Biochemist: How does a nanobody hold a site where exposed leucines and valines lie among charged and polar side chains? It has to cover the greasy part without stranding those polar groups away from water. The target is a very-short-patch-repair endonuclease from Micrococcaceae, possibly just one domain of it.

The target sequence is: MVIHALRCLPELEALVMVQSAVSQALLSTEFLRSKLPGNRNGKVRETLLLVLPRADSLLEVLAHTHFTRAGLRVRMHVDVPGVGEVDCLVNECLIVELDGGTHLEGKQVKKDQYRNNAGMRGGLLTLRYYYVDVVHHPERMVAEVLTVLLNREVGRYAPARYAPGWVPPS

The starting nanobody is: QVKLEESGGGLVQAGGSLRLSCAASGRDFSRAAFGWFRQTPGKERELVAAISGSLGATHYADSVKGRFTISRDNAKSTVYLQMNSLKPEDTAVYYCAALDLQERSFYWGPGTQVTVSS

Computed backbone of the complex, before any changes:
């Protein structure tokens, strides 16, 4: 069933099914990869790279997928010294929190959430996204994260900080 | 050595169009995010448009939405800004910037002047 889903369903739907099976410890990504040799399964094996064995929610998997596909470096479930555990750490400098809430006062609620979206935790910029952002407007979420990262580099959010313990690449 | 070079700036009448190019060299930028910034004298640089590495996610400042289009050609290592329906308030130095999120490096070009006359 899972192998058939990987081959036949759209990537995100297949990812949802595989992630559920892996999160429930019914299958491992290693086992699934062993059943998918050869060139014809290249795309299917790429879908398997999106599986997060330790993800706590599907929202985390979807957000990780969208950020990764956009070329953003993202770590999930990071214990940031001085802050605690955060859902996503993007580019070692931007906290992204994910909230499964789906409250319905359309534009007004979303406008208020959007206005309150940015903040600071332990000296790091923090953005918060909800179910509707991740599921229905992922390109908007990715674009906003990107603009924050670019504006950070021009000093808009001084001081510019990275998470404690991060070492720049040589 | 890493290098970004803008071209395509110049003088144009209001309502006209220009296409800016940003040629990137010295490393592989195919996965980098790019932004176009602009600056008028005495003001801070303003993000005008941005494009992600591989998803194709784009962002535009409200003042340019519907008039400007950012695009990229990874085979040529070039990012473009198509600017249509230009207004005098679009007059500025335009800078290309690249953010390589895998190596956490950030680069600027030297800028190109765009002047829109009434």
């Amino acid at each position: 069933m899972v192998i058939h889903a990987l081959r036949c369903l759209p990537e995100l739907e297949a990812l949802v099914m595989v992630q559920s099976a892996v999160s429930q410890a019914l299958l491992s990504t290693e086992f699934l990869r062993s059943k998918l040799p050869g060139n014809r399964n290249g795309k299917v094996r790429e879908t398997l790279l999106l599986v997060l064995p330790r993800a706590d929610s599907l929202l985390e998997v979807l957000a990780h997928t969208h950020f990764t596909r956009a070329g953003l470096r993202v770590r999930m479930h990071v214990d940031v010294p001085g802050v605690g555990e955060v859902d996503c750490l993007v580019n070692e400098c931007l906290i992204v929190e994910l909230d499964g809430g789906t409250h319905l006062e359309g534009k007004q609620v979303k406008k208020d959430q959007y206005r309150n979206n940015a903040g600071m935790r332990g000296g790091l910029l923090t953005l918060r996204y909800y179910y509707v952002d991740v599921v229905h407007h992922p390109e908007r979420m990715v674009a906003e994260v990107l603009t924050v990262l670019l504006n950070r580099e021009v000093g808009r959010y001084a001081p510019a900080r990275y998470a404690p313990g991060w070492v720049p690449p040589s | 050595q890493v290098k970004l070079e803008e071209s395509g700036g110049g003088l144009v009448q209001a309502g006209g169009s220009l296409r800016l190019s940003c040629a990137a060299s010295g490393r592989d930028f195919s996965r980098a995010a790019f932004g176009w910034f602009r600056q008028t004298p005495g003001k801070e640089r303003e993000l005008v448009a941005a494009i992600s590495g591989s998803l194709g996610a784009t962002h535009y400042a409200d003042s340019v939405k519907g008039r400007f289009t950012i695009s990229r050609d990874n085979a040529k290592s070039t990012v473009y800004l198509q600017m249509n329906s230009l207004k005098p308030e679009d007059t500025a130095v335009y800078y290309c910037a690249a953010l390589d999120l895998q190596e956490r490096s950030f680069y600027w070009g030297p800028g190109t002047q765009v002047t829109v006359s009434s």

Structural biologist: Every structure and outcome here is a computed prediction about the interface, not a measurement. Numbering runs sequentially along each chain, with no antibody scheme.

In the starting model, the binder's framework residues F37, L47 and W108 cover a target helix bearing L150 and V154. CDR2 lies by the target's A70 and V142, and CDR3 reaches its loop residues L72, R73 and N91. Each trial is compared with the parent sequence, the best design so far.

Biochemist: In which direction does the binder mutation R104E, in CDR3, push binding?

Structural biologist: Nowhere; predicted binding stays put. R104 lies against the target's W166 and R73, close to a like charge. Glutamate forms a salt bridge with R73 and touches P169 in place of W166. Perhaps the new ion pair only repays the lost contact and the cost of shedding water. The parent sequence stays.

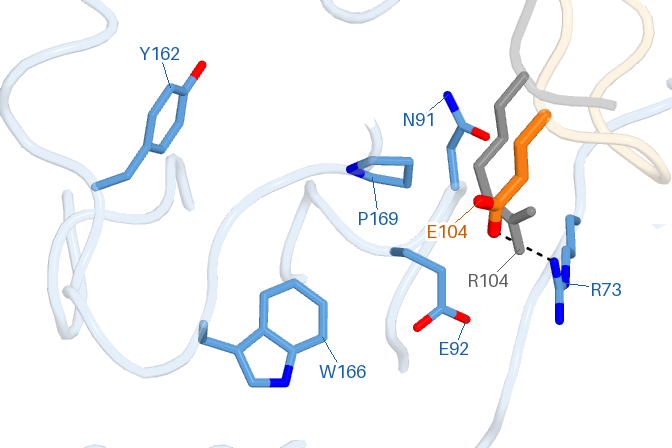
R104E near the target's R73, W166 and P169, with the old side chain gray, the new one orange and target residues blue. Dashes in these pictures mark polar contacts in a single prediction; the discussion ignores those that don't recur across predictions.

Biochemist: Is A57N, in CDR2, predicted to improve on the parent sequence?

Structural biologist: No, the two are roughly equal. Alanine and asparagine both rest against the target's V142, and the amide finds no hydrogen bond. The binder's L55 merely trades the target's V142 for R69. We keep alanine.

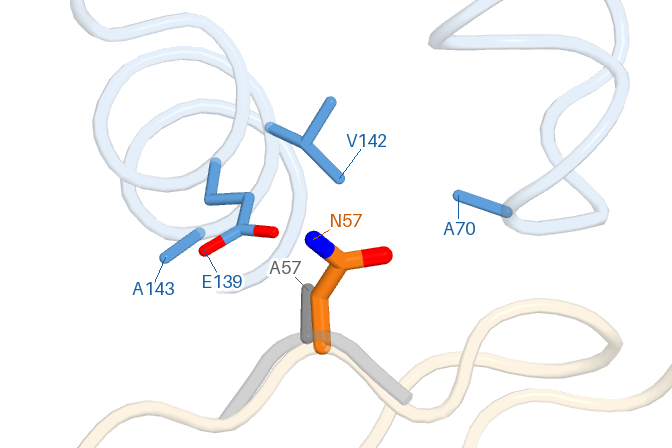
A57N beside the target's E139, V142 and A143.

Biochemist: Would you expect I51V with S52L, both in CDR2, to loosen the binder's hold?

Structural biologist: Yes, the predicted hold is far looser. Originally I51 grazes the target's L146, and S52 grazes A70 and L146. The variant cannot be placed on the target with confidence, so there are no new contacts to read. Leucine may be too bulky there, but this trial cannot separate the mutations. Both are dropped.

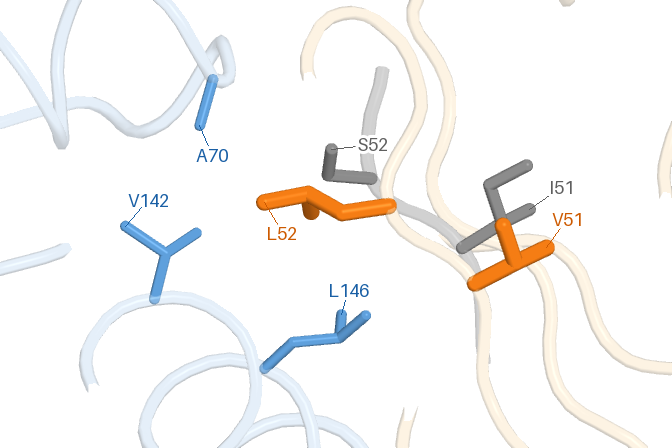
S52L and I51V near the target's A70, V142 and L146.

Biochemist: True or false: L101Y, in CDR3, changes binding very little.

Structural biologist: False; predicted binding improves. Leucine touches the target's L72 and N91, whereas tyrosine lies against R73 and N91. The binder's R104 gives up its contact with R73, and its F106 gains the target's L150. A side chain with a polar group may be a better neighbor for that arginine than leucine is. L101Y enters the parent sequence.

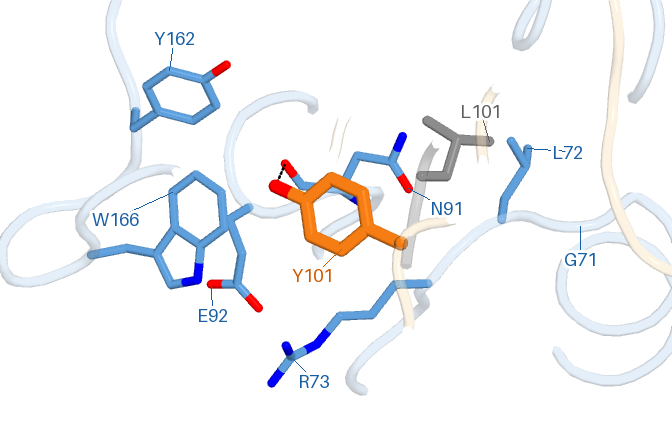
L101Y among the target's L72, R73 and N91.

Biochemist: What does Y101L together with S105D, also in CDR3, do to target engagement?

Structural biologist: The prediction is weaker engagement. The restored leucine leaves the target's R73 and N91 for G71 and L72. Neither serine nor aspartate at binder position 105 makes a lasting contact. Undoing the previous gain is the likely cause, though aspartate could contribute. We keep neither.

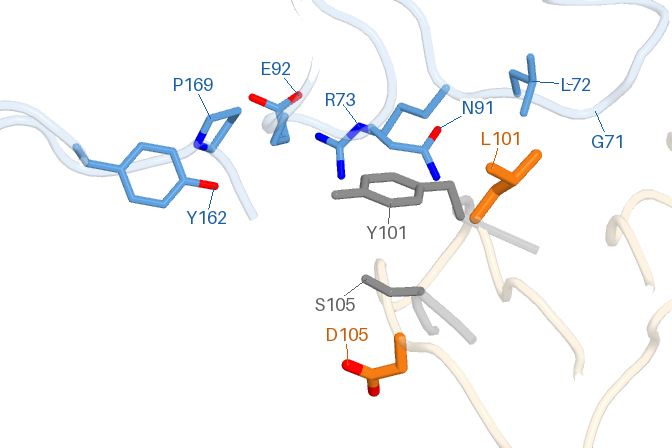
Y101L and S105D, with the target's G71, L72, R73 and N91.

Biochemist: Which way do R31D in CDR1 and T58W in CDR2 move binding?

Structural biologist: Downward, in the prediction. R31 skims the target from T68 to G71, and aspartate loses that touch. T58 only brushes the target's A143, while tryptophan lies against A143, L146 and L150 and hydrogen-bonds to T147 and the A143 backbone.

But the pose shifts. The binder's G53 loses its backbone hydrogen bond to the target's A70, and the binder's L47 and A50 part from T147 and L146, respectively. The new contacts may come at the expense of the overall fit, though neither mutation is tested alone. Both are discarded.

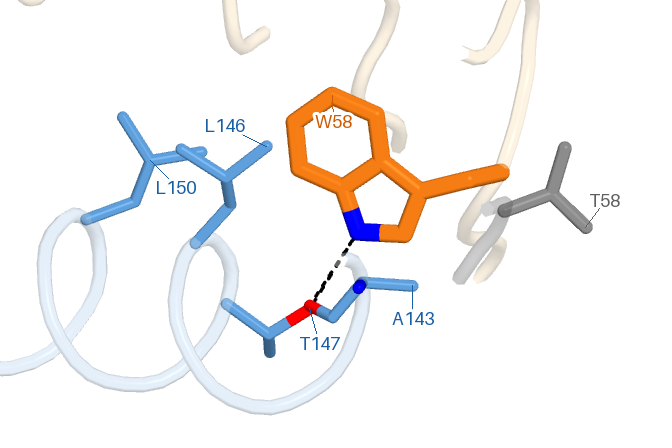
T58W by the target's A143, L146, T147 and L150.

Biochemist: Is the CDR3 mutation F106W an improvement?

Structural biologist: No, it is predicted to be about equal. Both rings sit against the target's L150 and E153, and the indole adds a hydrogen bond to E153. Meanwhile the binder's S54 loses its bond to the target's R69 backbone, so gain and loss may cancel. Phenylalanine remains.

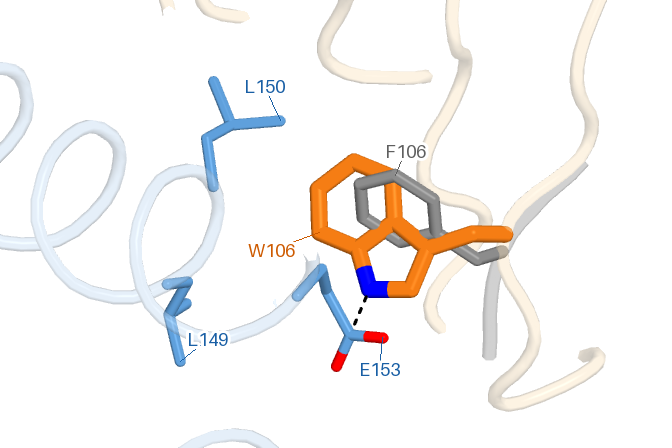
F106W beside the target's L149, L150 and E153.

Biochemist: Would you expect G53D, in CDR2, to loosen the hold?

Structural biologist: Yes, the modelled hold weakens greatly. Glycine makes a backbone-to-backbone hydrogen bond with the target's A70, and aspartate keeps no stable contact at all. Such a close approach probably leaves little room for a charged side chain, or needs a backbone shape that favors glycine. G53 stays.

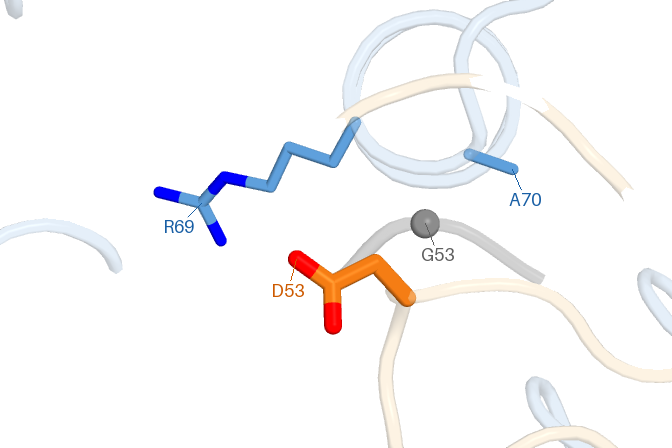
G53D near the target's R69 and A70.

Biochemist: True or false: Y101W makes little difference to binding.

Structural biologist: True, as predicted. Tyrosine touches the target's R73 and N91, while tryptophan spreads over G71, L72 and R73. Both keep the arginine contact, and the larger ring brings no evident benefit. The parent sequence retains tyrosine.

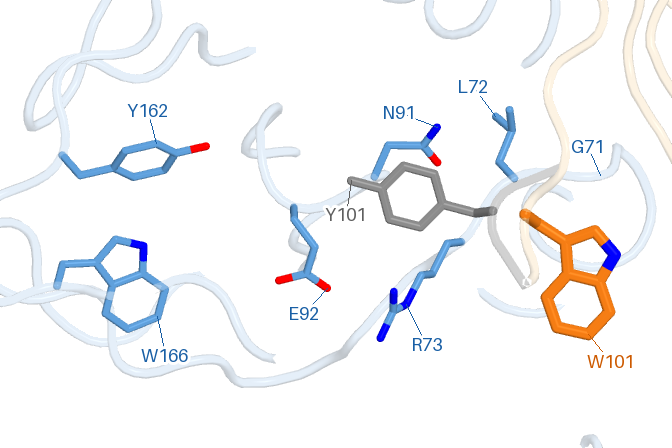
Y101W with the target's G71, L72, R73 and N91.

Biochemist: Predict the consequence of A33P in CDR1 combined with R104N.

Structural biologist: Probably stronger engagement. Alanine touches the target's L146, and proline keeps that contact while adding G71. R104, by now only brushing the target's P169, becomes an asparagine resting against N91. Proline may fill a small gap and stiffen its loop, while a neutral amide may suit the polar surroundings. The credit cannot be divided, and both mutations enter the parent sequence.

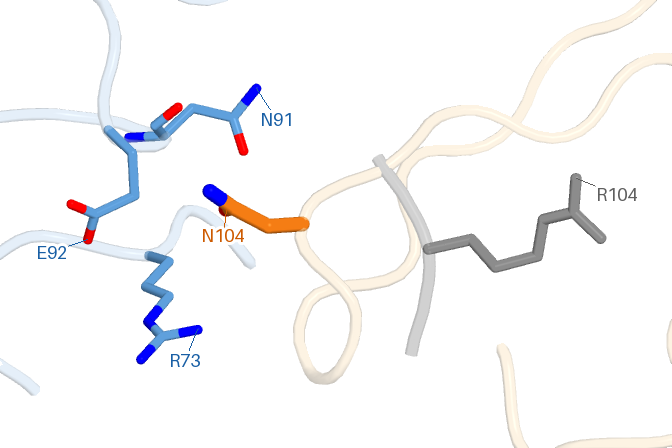
R104N near the target's R73, N91 and E92, with the old binder laid onto the new pose.

Biochemist: In which direction does S52A push binding?

Structural biologist: Upward, according to the model. Serine sits against the target's A70, whereas alanine only lightly touches A70, V142 and L146. The gains are nearby: the binder's P33 reaches the target's L72, and its L55 reaches H66. The binder's S54 gains a hydrogen bond to the A70 backbone while losing a backbone-to-backbone bond with R69. I infer that removing the hydroxyl lets CDR2 settle better on a tight, nonpolar spot. S52A is carried forward.

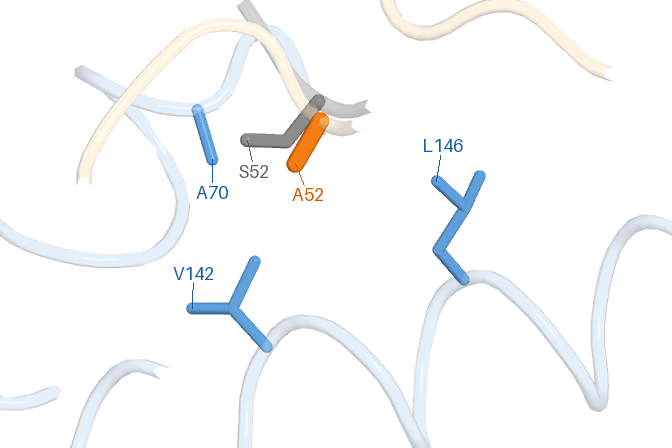
S52A facing the target's A70, V142 and L146.

Biochemist: Does P33K with F106Y improve on the parent sequence?

Structural biologist: No, it is predicted to be a large step backward. In the parent sequence, P33 nestles against the target's G71, L72 and L146, and F106 against L149, L150 and E153. The variant has no reliable placement. Burying lysine's charge among leucines seems the likelier problem, but the added hydroxyl is not cleared. Neither is kept.

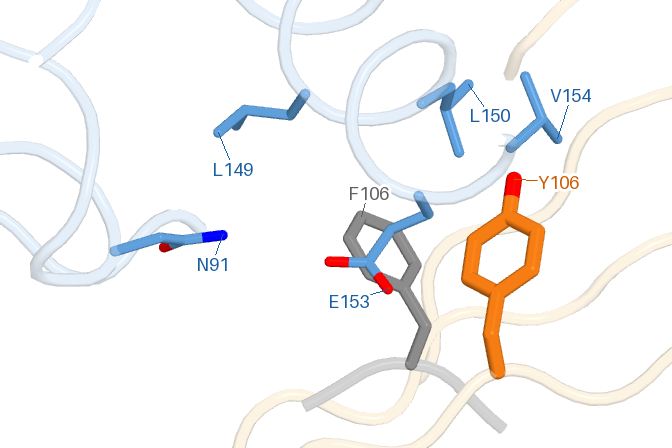
F106Y beside the target's L149, L150 and E153.

Biochemist: Would I51V paired with A57V loosen the hold?

Structural biologist: Yes, it is expected to loosen. Binder position 51 still grazes the target's L146, and position 57 still touches E139, V142 and A143. However, the binder's S54 loses its contact with R69 and its bond to the A70 backbone, and P33 loses the target's L72. Branched valine at 57 might nudge CDR2 out of place. The parent sequence is unchanged.

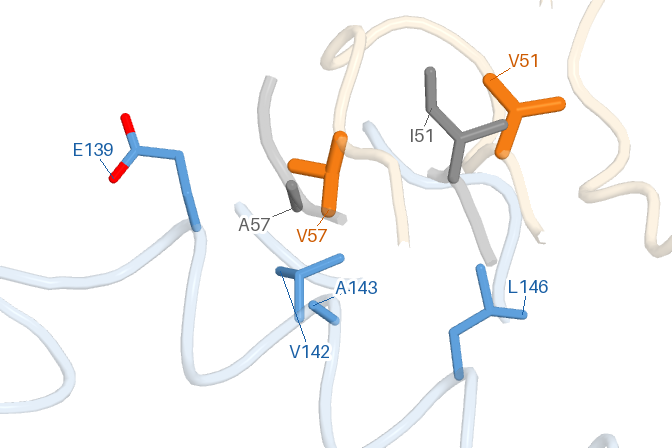
A57V and I51V near the target's E139, V142, A143 and L146.

Biochemist: True or false: P33M with N104Y changes binding very little.

Structural biologist: False; predicted binding deteriorates sharply. Methionine keeps the target's L72 and L146 but loses G71. N104 in this parent sequence hydrogen-bonds to both the side chain and backbone of the target's N91. Tyrosine still touches R73 and N91 but makes neither bond. The binder's S54 and L55 also lose contacts. Either larger residue could be disturbing the fit, and both are dropped.

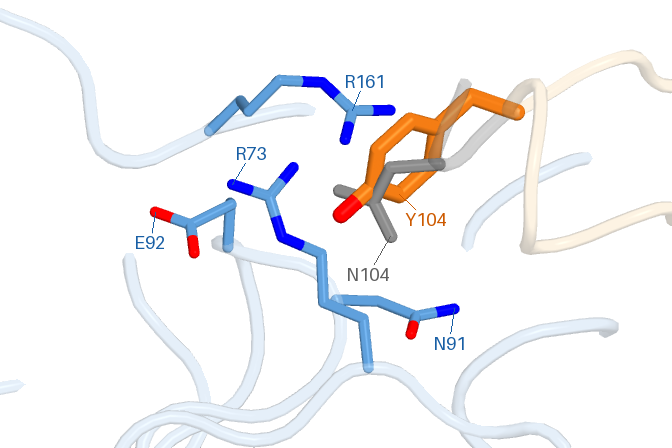
N104Y by the target's R73, N91 and E92.

Biochemist: What consequence do you predict for I51V alone?

Structural biologist: Probably no change in engagement. Either side chain only grazes the target's L146. That points to A57V as the liability in its pairing with I51V. It also casts suspicion on S52L, although that trial has a different parent sequence. Isoleucine stays.

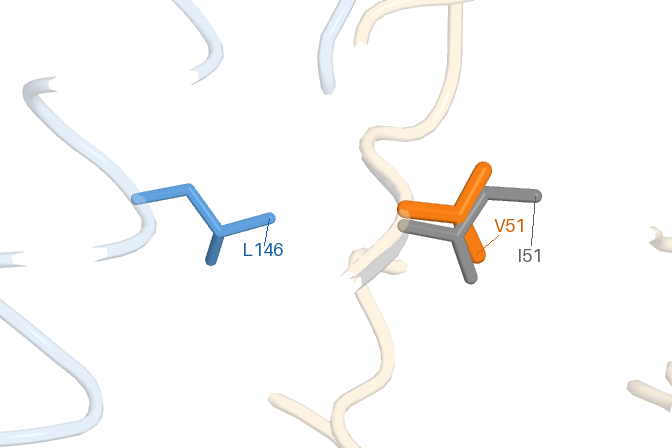
I51V near the target's L146.

Biochemist: Which way does Y101S move binding?

Structural biologist: Neither way, in the prediction. Tyrosine now lies along the target's G71, L72 and R73. Serine still touches L72 and R73, and hydrogen-bonds to N91 and the G71 backbone. In exchange, the binder's N104 loses R73 and its bond to the N91 backbone. A ring therefore seems unnecessary: tyrosine, tryptophan and serine all reach R73, which leucine does not. Tyrosine is retained.

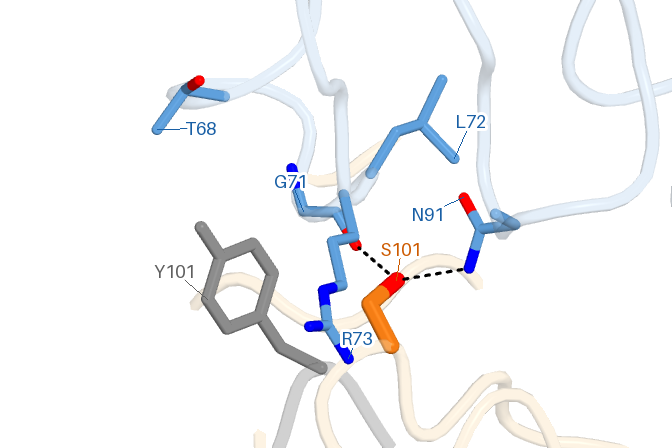
Y101S among the target's G71, L72, R73 and N91.

Biochemist: Which design comes out best overall?

Structural biologist: The one carrying A33P, S52A, L101Y and R104N. It is predicted to bind far better than the start, with a confidently modelled interface.

Its sequence is: QVKLEESGGGLVQAGGSLRLSCAASGRDFSRAPFGWFRQTPGKERELVAAIAGSLGATHYADSVKGRFTISRDNAKSTVYLQMNSLKPEDTAVYYCAALDYQENSFYWGPGTQVTVSS

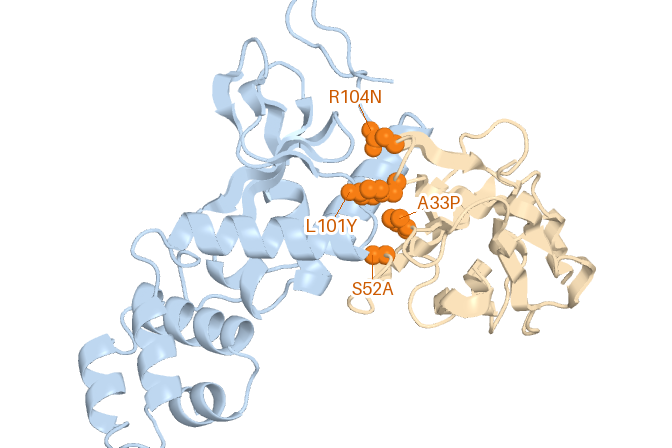
The whole final complex, with the target pale blue, the binder pale orange and side chains that differ from the start as orange spheres.

Biochemist: So what does this target want from a binder?

Structural biologist: The predictions favor a nonpolar cover for the target's L146, L149, L150 and V154. The binder supplies it through F37, L47, A50, W108 and an aromatic residue at 106, although of these only 106 is varied. Compact P33 fits between the target's G71, L72 and L146.

In CDR2 they favor alanine at 52, glycine at 53 and alanine or asparagine at 57, with G53 and S54 bonding to the target's backbone at R69 and A70. In CDR3 they favor a residue at 101 that reaches the target's R73, whether tyrosine, tryptophan or serine, and asparagine at 104 to pair with the target's N91.

They argue against aspartate at 53 and, less directly because the mutations come in pairs, against long side chains at 33, leucine at 52 and valine at 57. Above all, avoid buying a new contact at the cost of CDR2's close fit against the target's backbone.